An asparagine on a loop of the target offers an amide that can both give and accept hydrogen bonds, and an antibody's heavy and light chains meet around it. The target is a bacterial ferrous iron transporter FeoA-like domain-containing protein.

Target sequence: MCLLHMKVGEMACIDALNVNSELKKRLNALGFIRDTNICIKNFGLFKSTVQVMINHSFIALRKSEASLIEVHKI

Starting antibody Fv: VH: EVQLVESGGGLVQPGGSLRLSCAASGFTFSYYMMHWVRQAPGKGLEWVGWISTYDGETDYADSVKGRFTISADTSKNTAYLQMNSLRAEDTAVYYCARRSGRLDYWGQGTLVTVSS VL: DIQMTQSPSSLSASVGDRVTITCRASQDIDYSLAWYQQKPGKAPKLLIYSADRLQSGVPSRFSGSGSGTDFTLTISSLQPEDFATYYCQQQYDTPFTFGQGTKVEIK

Co-folded model of the target and the binder:
Amino acid sequence: MCLLHMKVGEMACIDALNVNSELKKRLNALGFIRDTNICIKNFGLFKSTVQVMINHSFIALRKSEASLIEVHKI
Amino acid sequence: EVQLVESGGGLVQPGGSLRLSCAASGFTFSYYMMHWVRQAPGKGLEWVGWISTYDGETDYADSVKGRFTISADTSKNTAYLQMNSLRAEDTAVYYCARRSGRLDYWGQGTLVTVSS
Amino acid sequence: DIQMTQSPSSLSASVGDRVTITCRASQDIDYSLAWYQQKPGKAPKLLIYSADRLQSGVPSRFSGSGSGTDFTLTISSLQPEDFATYYCQQQYDTPFTFGQGTKVEIK
């Protein structure tokens, strides 16, 4: 599933970043790496943003970015 | 259950136009990207393009850029492929598929034949 | 564009054989690789996503491996229902290109 389909408070593990090299480098620098655990903290209005905790950092992603991050629940 | 049903295929002359529909059910349409993939008779799979239902962003394969347009109507849970200036090499079965990280569900396809 | 090259183009094997199909990307695509099975007259079916993740409902005899540029689909014990054409697809960047396909024939 993609990150966008998670619910607030759920834990997930990253399987892949299905993004171009520029966005991938940015996300990797923020700690989005295969097999890293993340926690869903909040959604913006109409899921316009997805707010997550990853490696003790609070990161907000756009809906379009979150839809390209393959995850599974843990 | 998730379903994708393509329609609108048929016979069309070169230079003609055709609009395909992909009717979706069993999921929240606005949470998925919709892809079009085609397969010429006896040939492999070719990605045609996609639309983000989030913001309407699209991208296309070079072979169809400027001739094909993908759109979506979220009130009808339907994606569309508008095909203009059709050529014989556009003859194919056209599939729609949804993407949420991966292309997990595909329709059964609709045949487009471009012939004189 | 990212080119995907499958090998072999076709193969014949017996029921119970181990079958290996390879896919090579023209550039690093990390883990953004999917494998599909397609039977005649039917839509493709997703088998493997993210290089090595098994899709729900797919038999465990199917497995994927690899990252970067070199990827492998393995069928550990070929079954009669595995007669099909197999495709890889990169999901890294548009256009999301497919390999040319590998036809598996069972004897």

All structures and binding outcomes here are computed, and none is measured. Each mutant is built on the baseline, the best design so far, and compared with it. Binder residues are marked heavy or light and numbered sequentially along each chain; unmarked residues are the target's.

What do heavy R102Y and light Y92F do together? Heavy Arg102 in CDR-H3 forms a salt bridge with Glu70, while light Tyr92 in CDR-L3 bonds backbone to backbone with Asn20 and rests against Lys24. The mutant ranks far lower and has no reliable pose. Losing the charge pair may matter, but the edits cannot be separated.

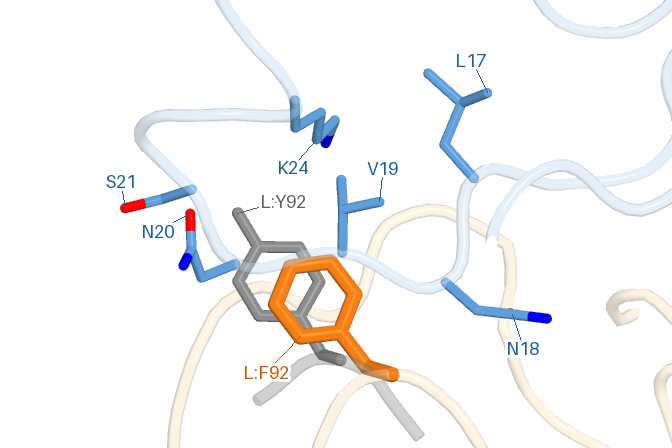
Light Y92F near Asn20 and Lys24, with the old side chain gray, the new one orange and target residues blue. These views use one predicted model apiece and draw its polar contacts as dashes; the text follows the consensus of the predictions, so the two can differ.

How do heavy Y32V and light Y31G fare? These CDR1 tyrosines lie against His5 and Arg34, respectively. Predicted affinity is much lower, and the binding position is uncertain. Both edits remove a broad ring, probably leaving less surface to meet the target.

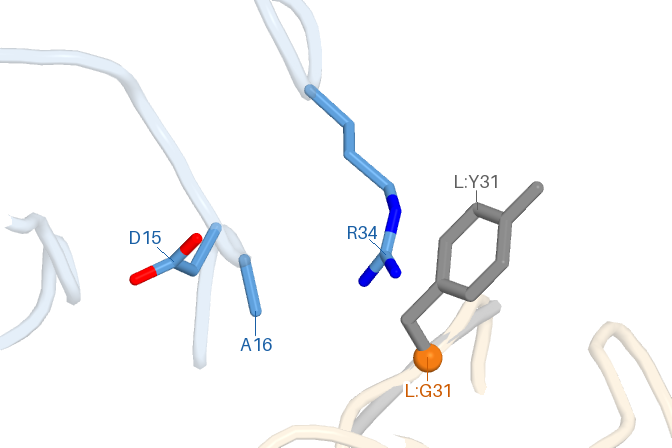
Light Y31G, overlaid on the baseline pose, near Asp15 and Arg34.

What about heavy Y32F with light R53K? Heavy Tyr32 touches His5, and light Arg53 in CDR-L2 forms salt bridges with Asp15 and Asp35. The pair underperforms badly in silico, without a dependable pose. Lysine keeps the charge, but may not span the acids as arginine's forked tip does.

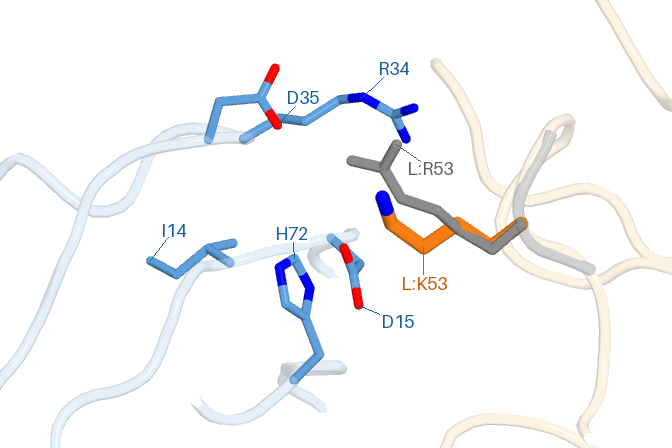
Light R53K, overlaid on the baseline pose, near Asp15, Arg34 and Asp35.

What follows from heavy M33D and light S32N? Heavy Met33 leans on Leu68, while light Ser32 in CDR-L1 hydrogen-bonds to Asn18 and the Leu17 backbone. This mutant ranks lower and cannot be placed with confidence. A charge beside leucine or a bulkier group beside Asn18 could each be responsible.

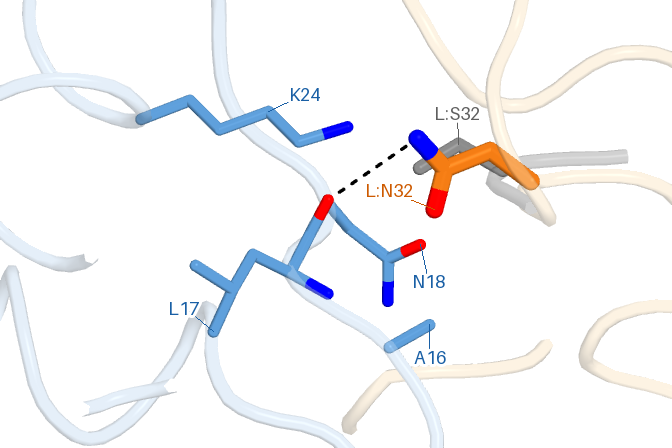
Light S32N near Leu17 and Asn18.

How does heavy Y31N combine with heavy S100E? Heavy Tyr31 in CDR-H1 meets Lys47, and heavy Ser100 in CDR-H3 meets Cys2. The ranking is about the same, so neither edit is kept. The glutamate reaches Met1 and hydrogen-bonds to His5, but the asparagine only grazes His5 and Lys63, and heavy Gly101 loses its backbone bond to Ser67. Gains and losses may cancel.

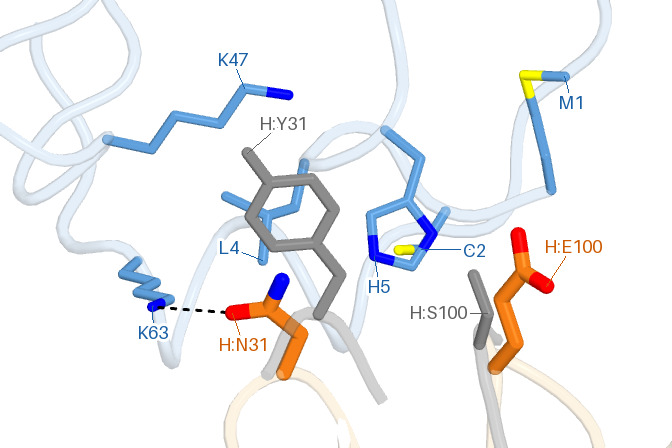
Heavy S100E and Y31N near Met1, His5, Lys47 and Lys63.

What happens with heavy S100D and heavy R102Y? The serine touches Cys2, and the arginine pairs with Glu70. Predicted affinity is higher, and both edits enter the baseline. Heavy Asp100 contacts Met1 and hydrogen-bonds to His5 and the Cys2 backbone; heavy Tyr102 bonds to Asn18 and lies against Glu70. The short carboxylate seems well placed to accept bonds, though neither edit can claim sole credit. The new contacts apparently outweigh losses that include the salt bridge and heavy Met33's contact with Leu68.

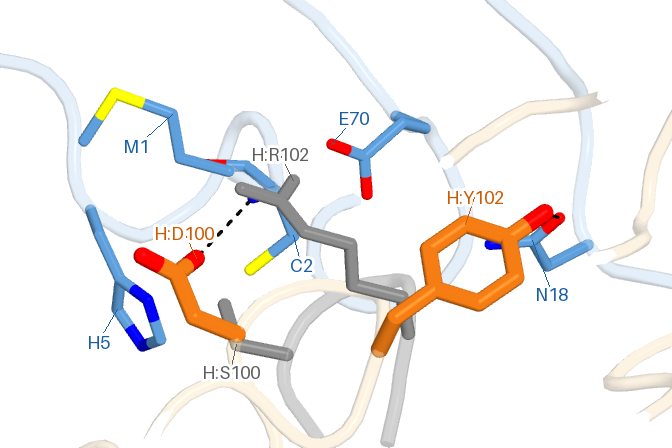
Heavy S100D and R102Y near Met1, Cys2, His5, Asn18 and Glu70.

What comes of heavy Y31N with light T94G? Heavy Tyr31 touches Lys47 and bonds to His5 through its backbone; light Thr94 makes no lasting contact. Predicted affinity is essentially unchanged, and the baseline stays. The asparagine keeps the backbone bond and the glycine makes no steady contact, suggesting that the ring against Lys47 is dispensable.

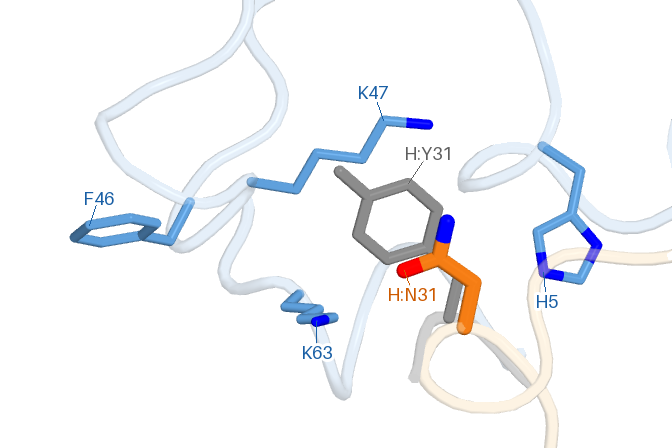
Heavy Y31N near His5 and Lys47.

What does heavy Y32F do alone? The tyrosine sits against His5. The mutant ranks level with the baseline and is not kept. Phenylalanine makes the same contact, so the hydroxyl seems unnecessary. That casts suspicion on light R53K in the earlier pairing, although the baseline has since changed.

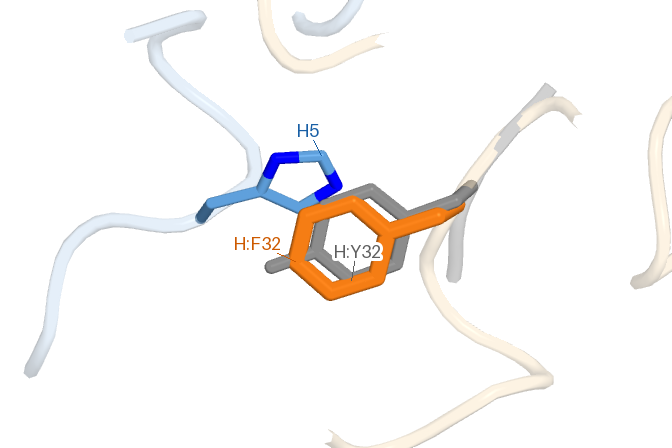
Heavy Y32F beside His5.

How does heavy G101N fare? This CDR-H3 glycine hydrogen-bonds to Asn18 through its backbone. The mutant ranks much lower, with no trustworthy pose. There may be no room for a side chain, or the loop may need a bend that glycine makes most easily.

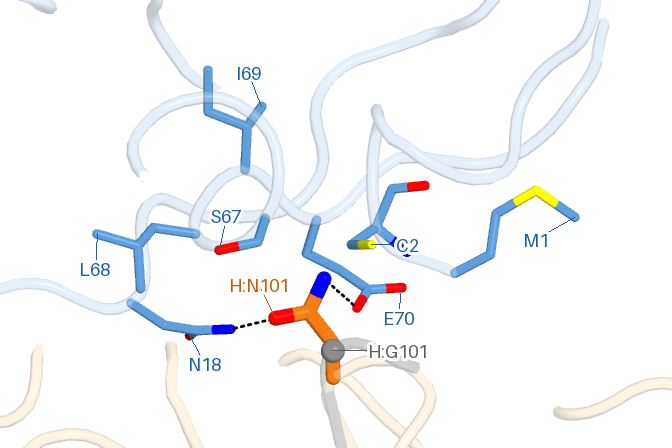
Heavy G101N near Asn18, Ser67 and Leu68.

What is the effect of light S32N alone? The serine nestles against Asn18, bonding to it and to the Leu17 backbone. The edit underperforms in silico. Asparagine keeps the Leu17 bond but loses Asn18, while packing is also lost at Val19, Asn20 and Lys24. The larger amide probably nudges the light chain loops away.

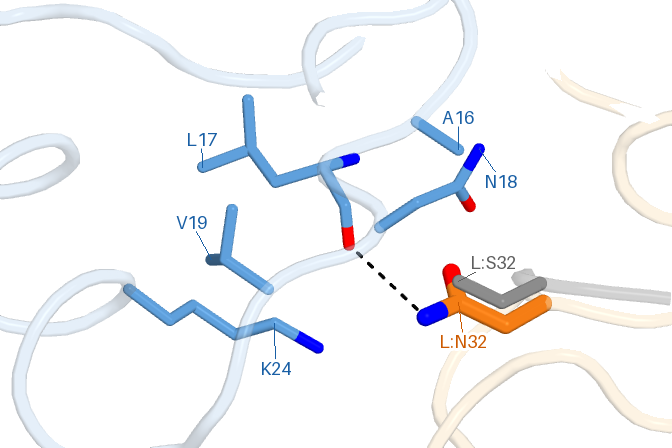
Light S32N near Leu17, Asn18, Val19 and Lys24.

What about heavy Y31R with light D93E? Heavy Tyr31 contacts His5 and Lys47, and light Asp93 in CDR-L3 hydrogen-bonds to Asn20. Predicted affinity is lower. The arginine gains a bond to the Leu4 backbone but brings positive charge near Lys47, while the longer glutamate loses Asn20. Repulsion and the lost contact could both contribute.

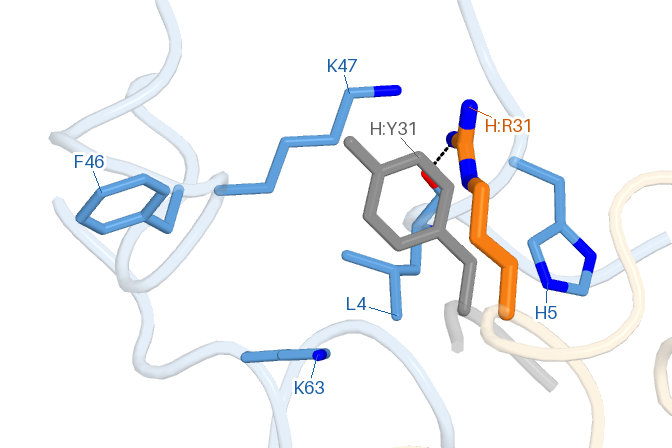
Heavy Y31R near Leu4, His5 and Lys47.

How do light Y92V and light P95R act together? In CDR-L3, light Tyr92 lies against Val19 and Asn20, while light Pro95 has no steady contact. The mutant strongly outperforms the baseline in silico and replaces it. The valine only brushes the target, and the arginine makes no lasting contact. However, light Gln91 now touches Asn18, and light Asp93 bonds to it backbone to backbone, while heavy Tyr31 and heavy Tyr102 lose packing on Lys47 and Asn18, respectively. Removing a bulky ring, a rigid proline or both may let the loop settle differently.

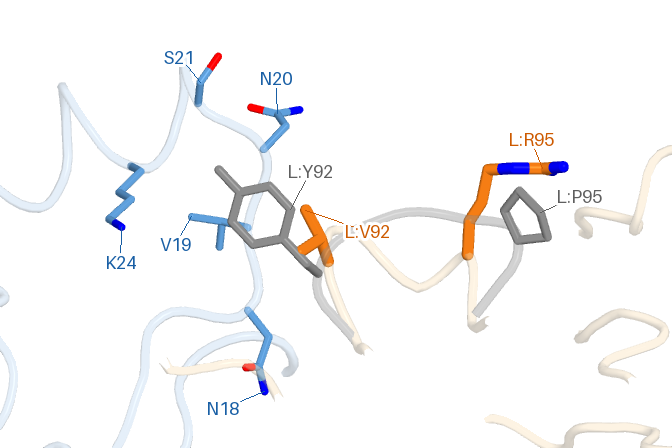
Light Y92V and P95R, shown with Asn18, Val19 and Asn20.

What results from heavy D100E and light R53P? Heavy Asp100 bonds to Cys2 and His5, and light Arg53 pairs with Asp15 and Asp35. Predicted affinity is far lower, and no clear pose emerges. Glutamate at heavy position 100 was tolerated in an earlier mutant, so proline is the likelier cause: it cannot form salt bridges and constrains the backbone.

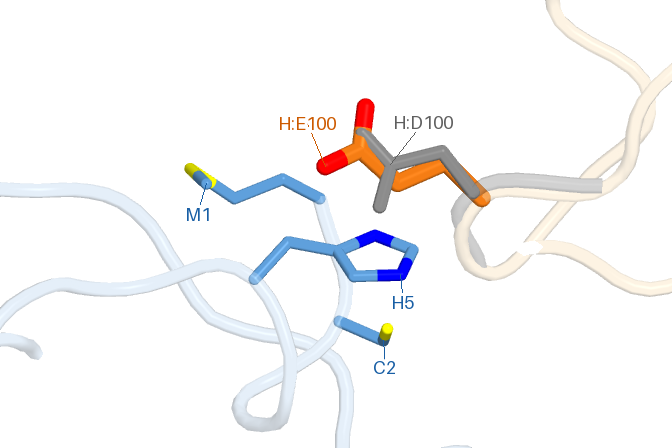
Heavy D100E, overlaid on the baseline pose, near Met1, Cys2 and His5.

What happens with light D52S and light D93L? Light Asp52 in CDR-L2 forms a salt bridge with Arg34; light Asp93 touches Asn20 and bonds to the Asn18 backbone. The mutant ranks lower. Leucine preserves those contacts and adds Val19, while serine offers Arg34 only a neutral hydrogen bond. The missing charge pair is a plausible cause, though it is not isolated.

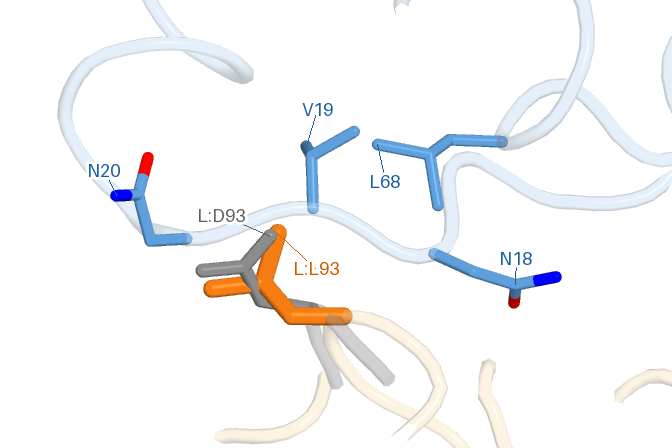
Light D93L near Asn18, Val19 and Asn20.

What does heavy Y102K do? In this baseline, the tyrosine simply rests against Glu70. The mutant ranks higher and becomes the baseline. Lysine restores the salt bridge and backbone hydrogen bond to Glu70 that the original arginine made. Matching the acid's charge apparently outweighs losing light Tyr49's contact with Asp15 and light Gln91's with Asn18.

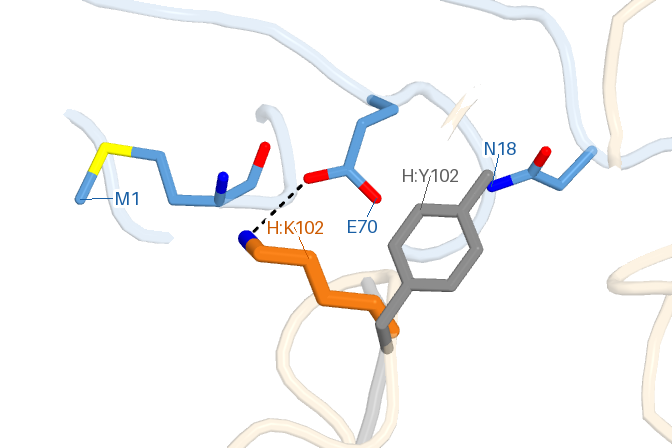
Heavy Y102K near Asn18 and Glu70.

How do light V92N and light D93G fare? Light Val92 skims Asn18, Val19 and Asn20, and light Asp93 bonds to the Asn18 backbone. They underperform in silico. Glycine keeps that bond, and asparagine still makes only glancing contact. The contacts do not explain the drop, though glycine might loosen the loop.

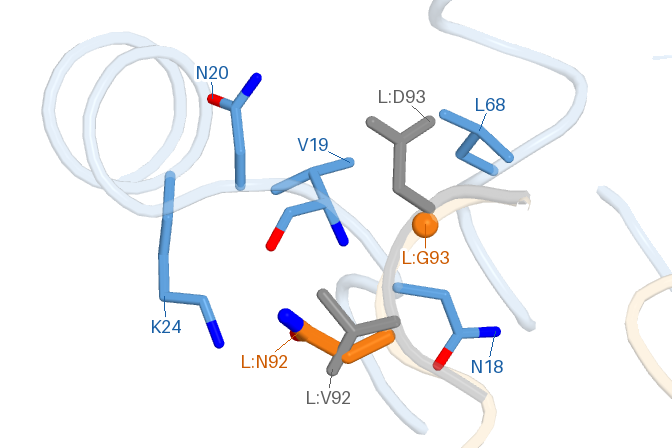
Light D93G and V92N near Asn18, Val19, Asn20 and Lys24.

What comes of heavy S30D with light D30E? Heavy Ser30 just reaches Lys63, while light Asp30 in CDR-L1 forms a salt bridge with Lys24. The ranking hardly moves, and the baseline stands. The new aspartate finds no steady partner, and the glutamate keeps the bridge, probably because flexible Lys24 accommodates either length.

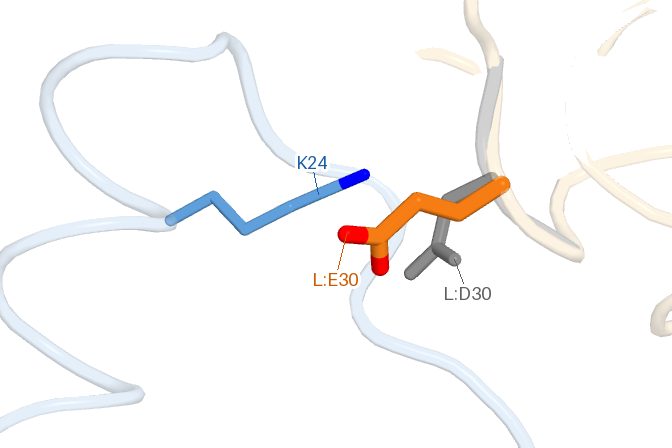
Light D30E beside Lys24.

The best design carries heavy S100D and R102K with light Y92V and P95R. It ranks far higher than the start, and its interface is predicted with confidence.

Final sequences: VH: EVQLVESGGGLVQPGGSLRLSCAASGFTFSYYMMHWVRQAPGKGLEWVGWISTYDGETDYADSVKGRFTISADTSKNTAYLQMNSLRAEDTAVYYCARRDGKLDYWGQGTLVTVSS VL: DIQMTQSPSSLSASVGDRVTITCRASQDIDYSLAWYQQKPGKAPKLLIYSADRLQSGVPSRFSGSGSGTDFTLTISSLQPEDFATYYCQQQVDTRFTFGQGTKVEIK

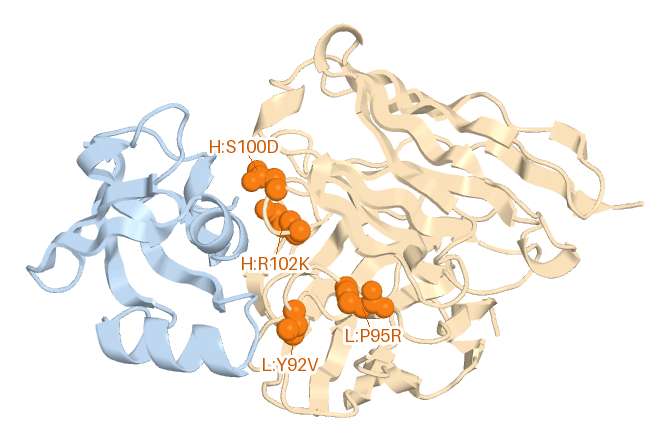
The final complex, with the target pale blue, the binder pale orange and side chains that differ from the start as orange spheres.

The predictions favor charges that complement this target: lysine at heavy 102 for Glu70, arginine at light 53 for Asp15 and Asp35, aspartate at light 52 for Arg34, and either acid at light 30 for Lys24. Near Met1, Cys2 and His5, they favor aspartate at heavy 100 and an aromatic ring at heavy 32. The best design also keeps light Tyr31 against Arg34.

Around Asn18, they favor small residues, glycine at heavy 101 and serine at light 32, plus a backbone bond from light Asp93. Light Val92 and light Arg95 are supported only as a pair. The clearest thing to avoid is asparagine in place of that glycine or serine. Replacing light Arg53, light Asp52 or light Asp93, stripping the rings from heavy 32 and light 31, or putting positive charge near Lys47 also looks unfavorable, though that evidence comes from paired edits.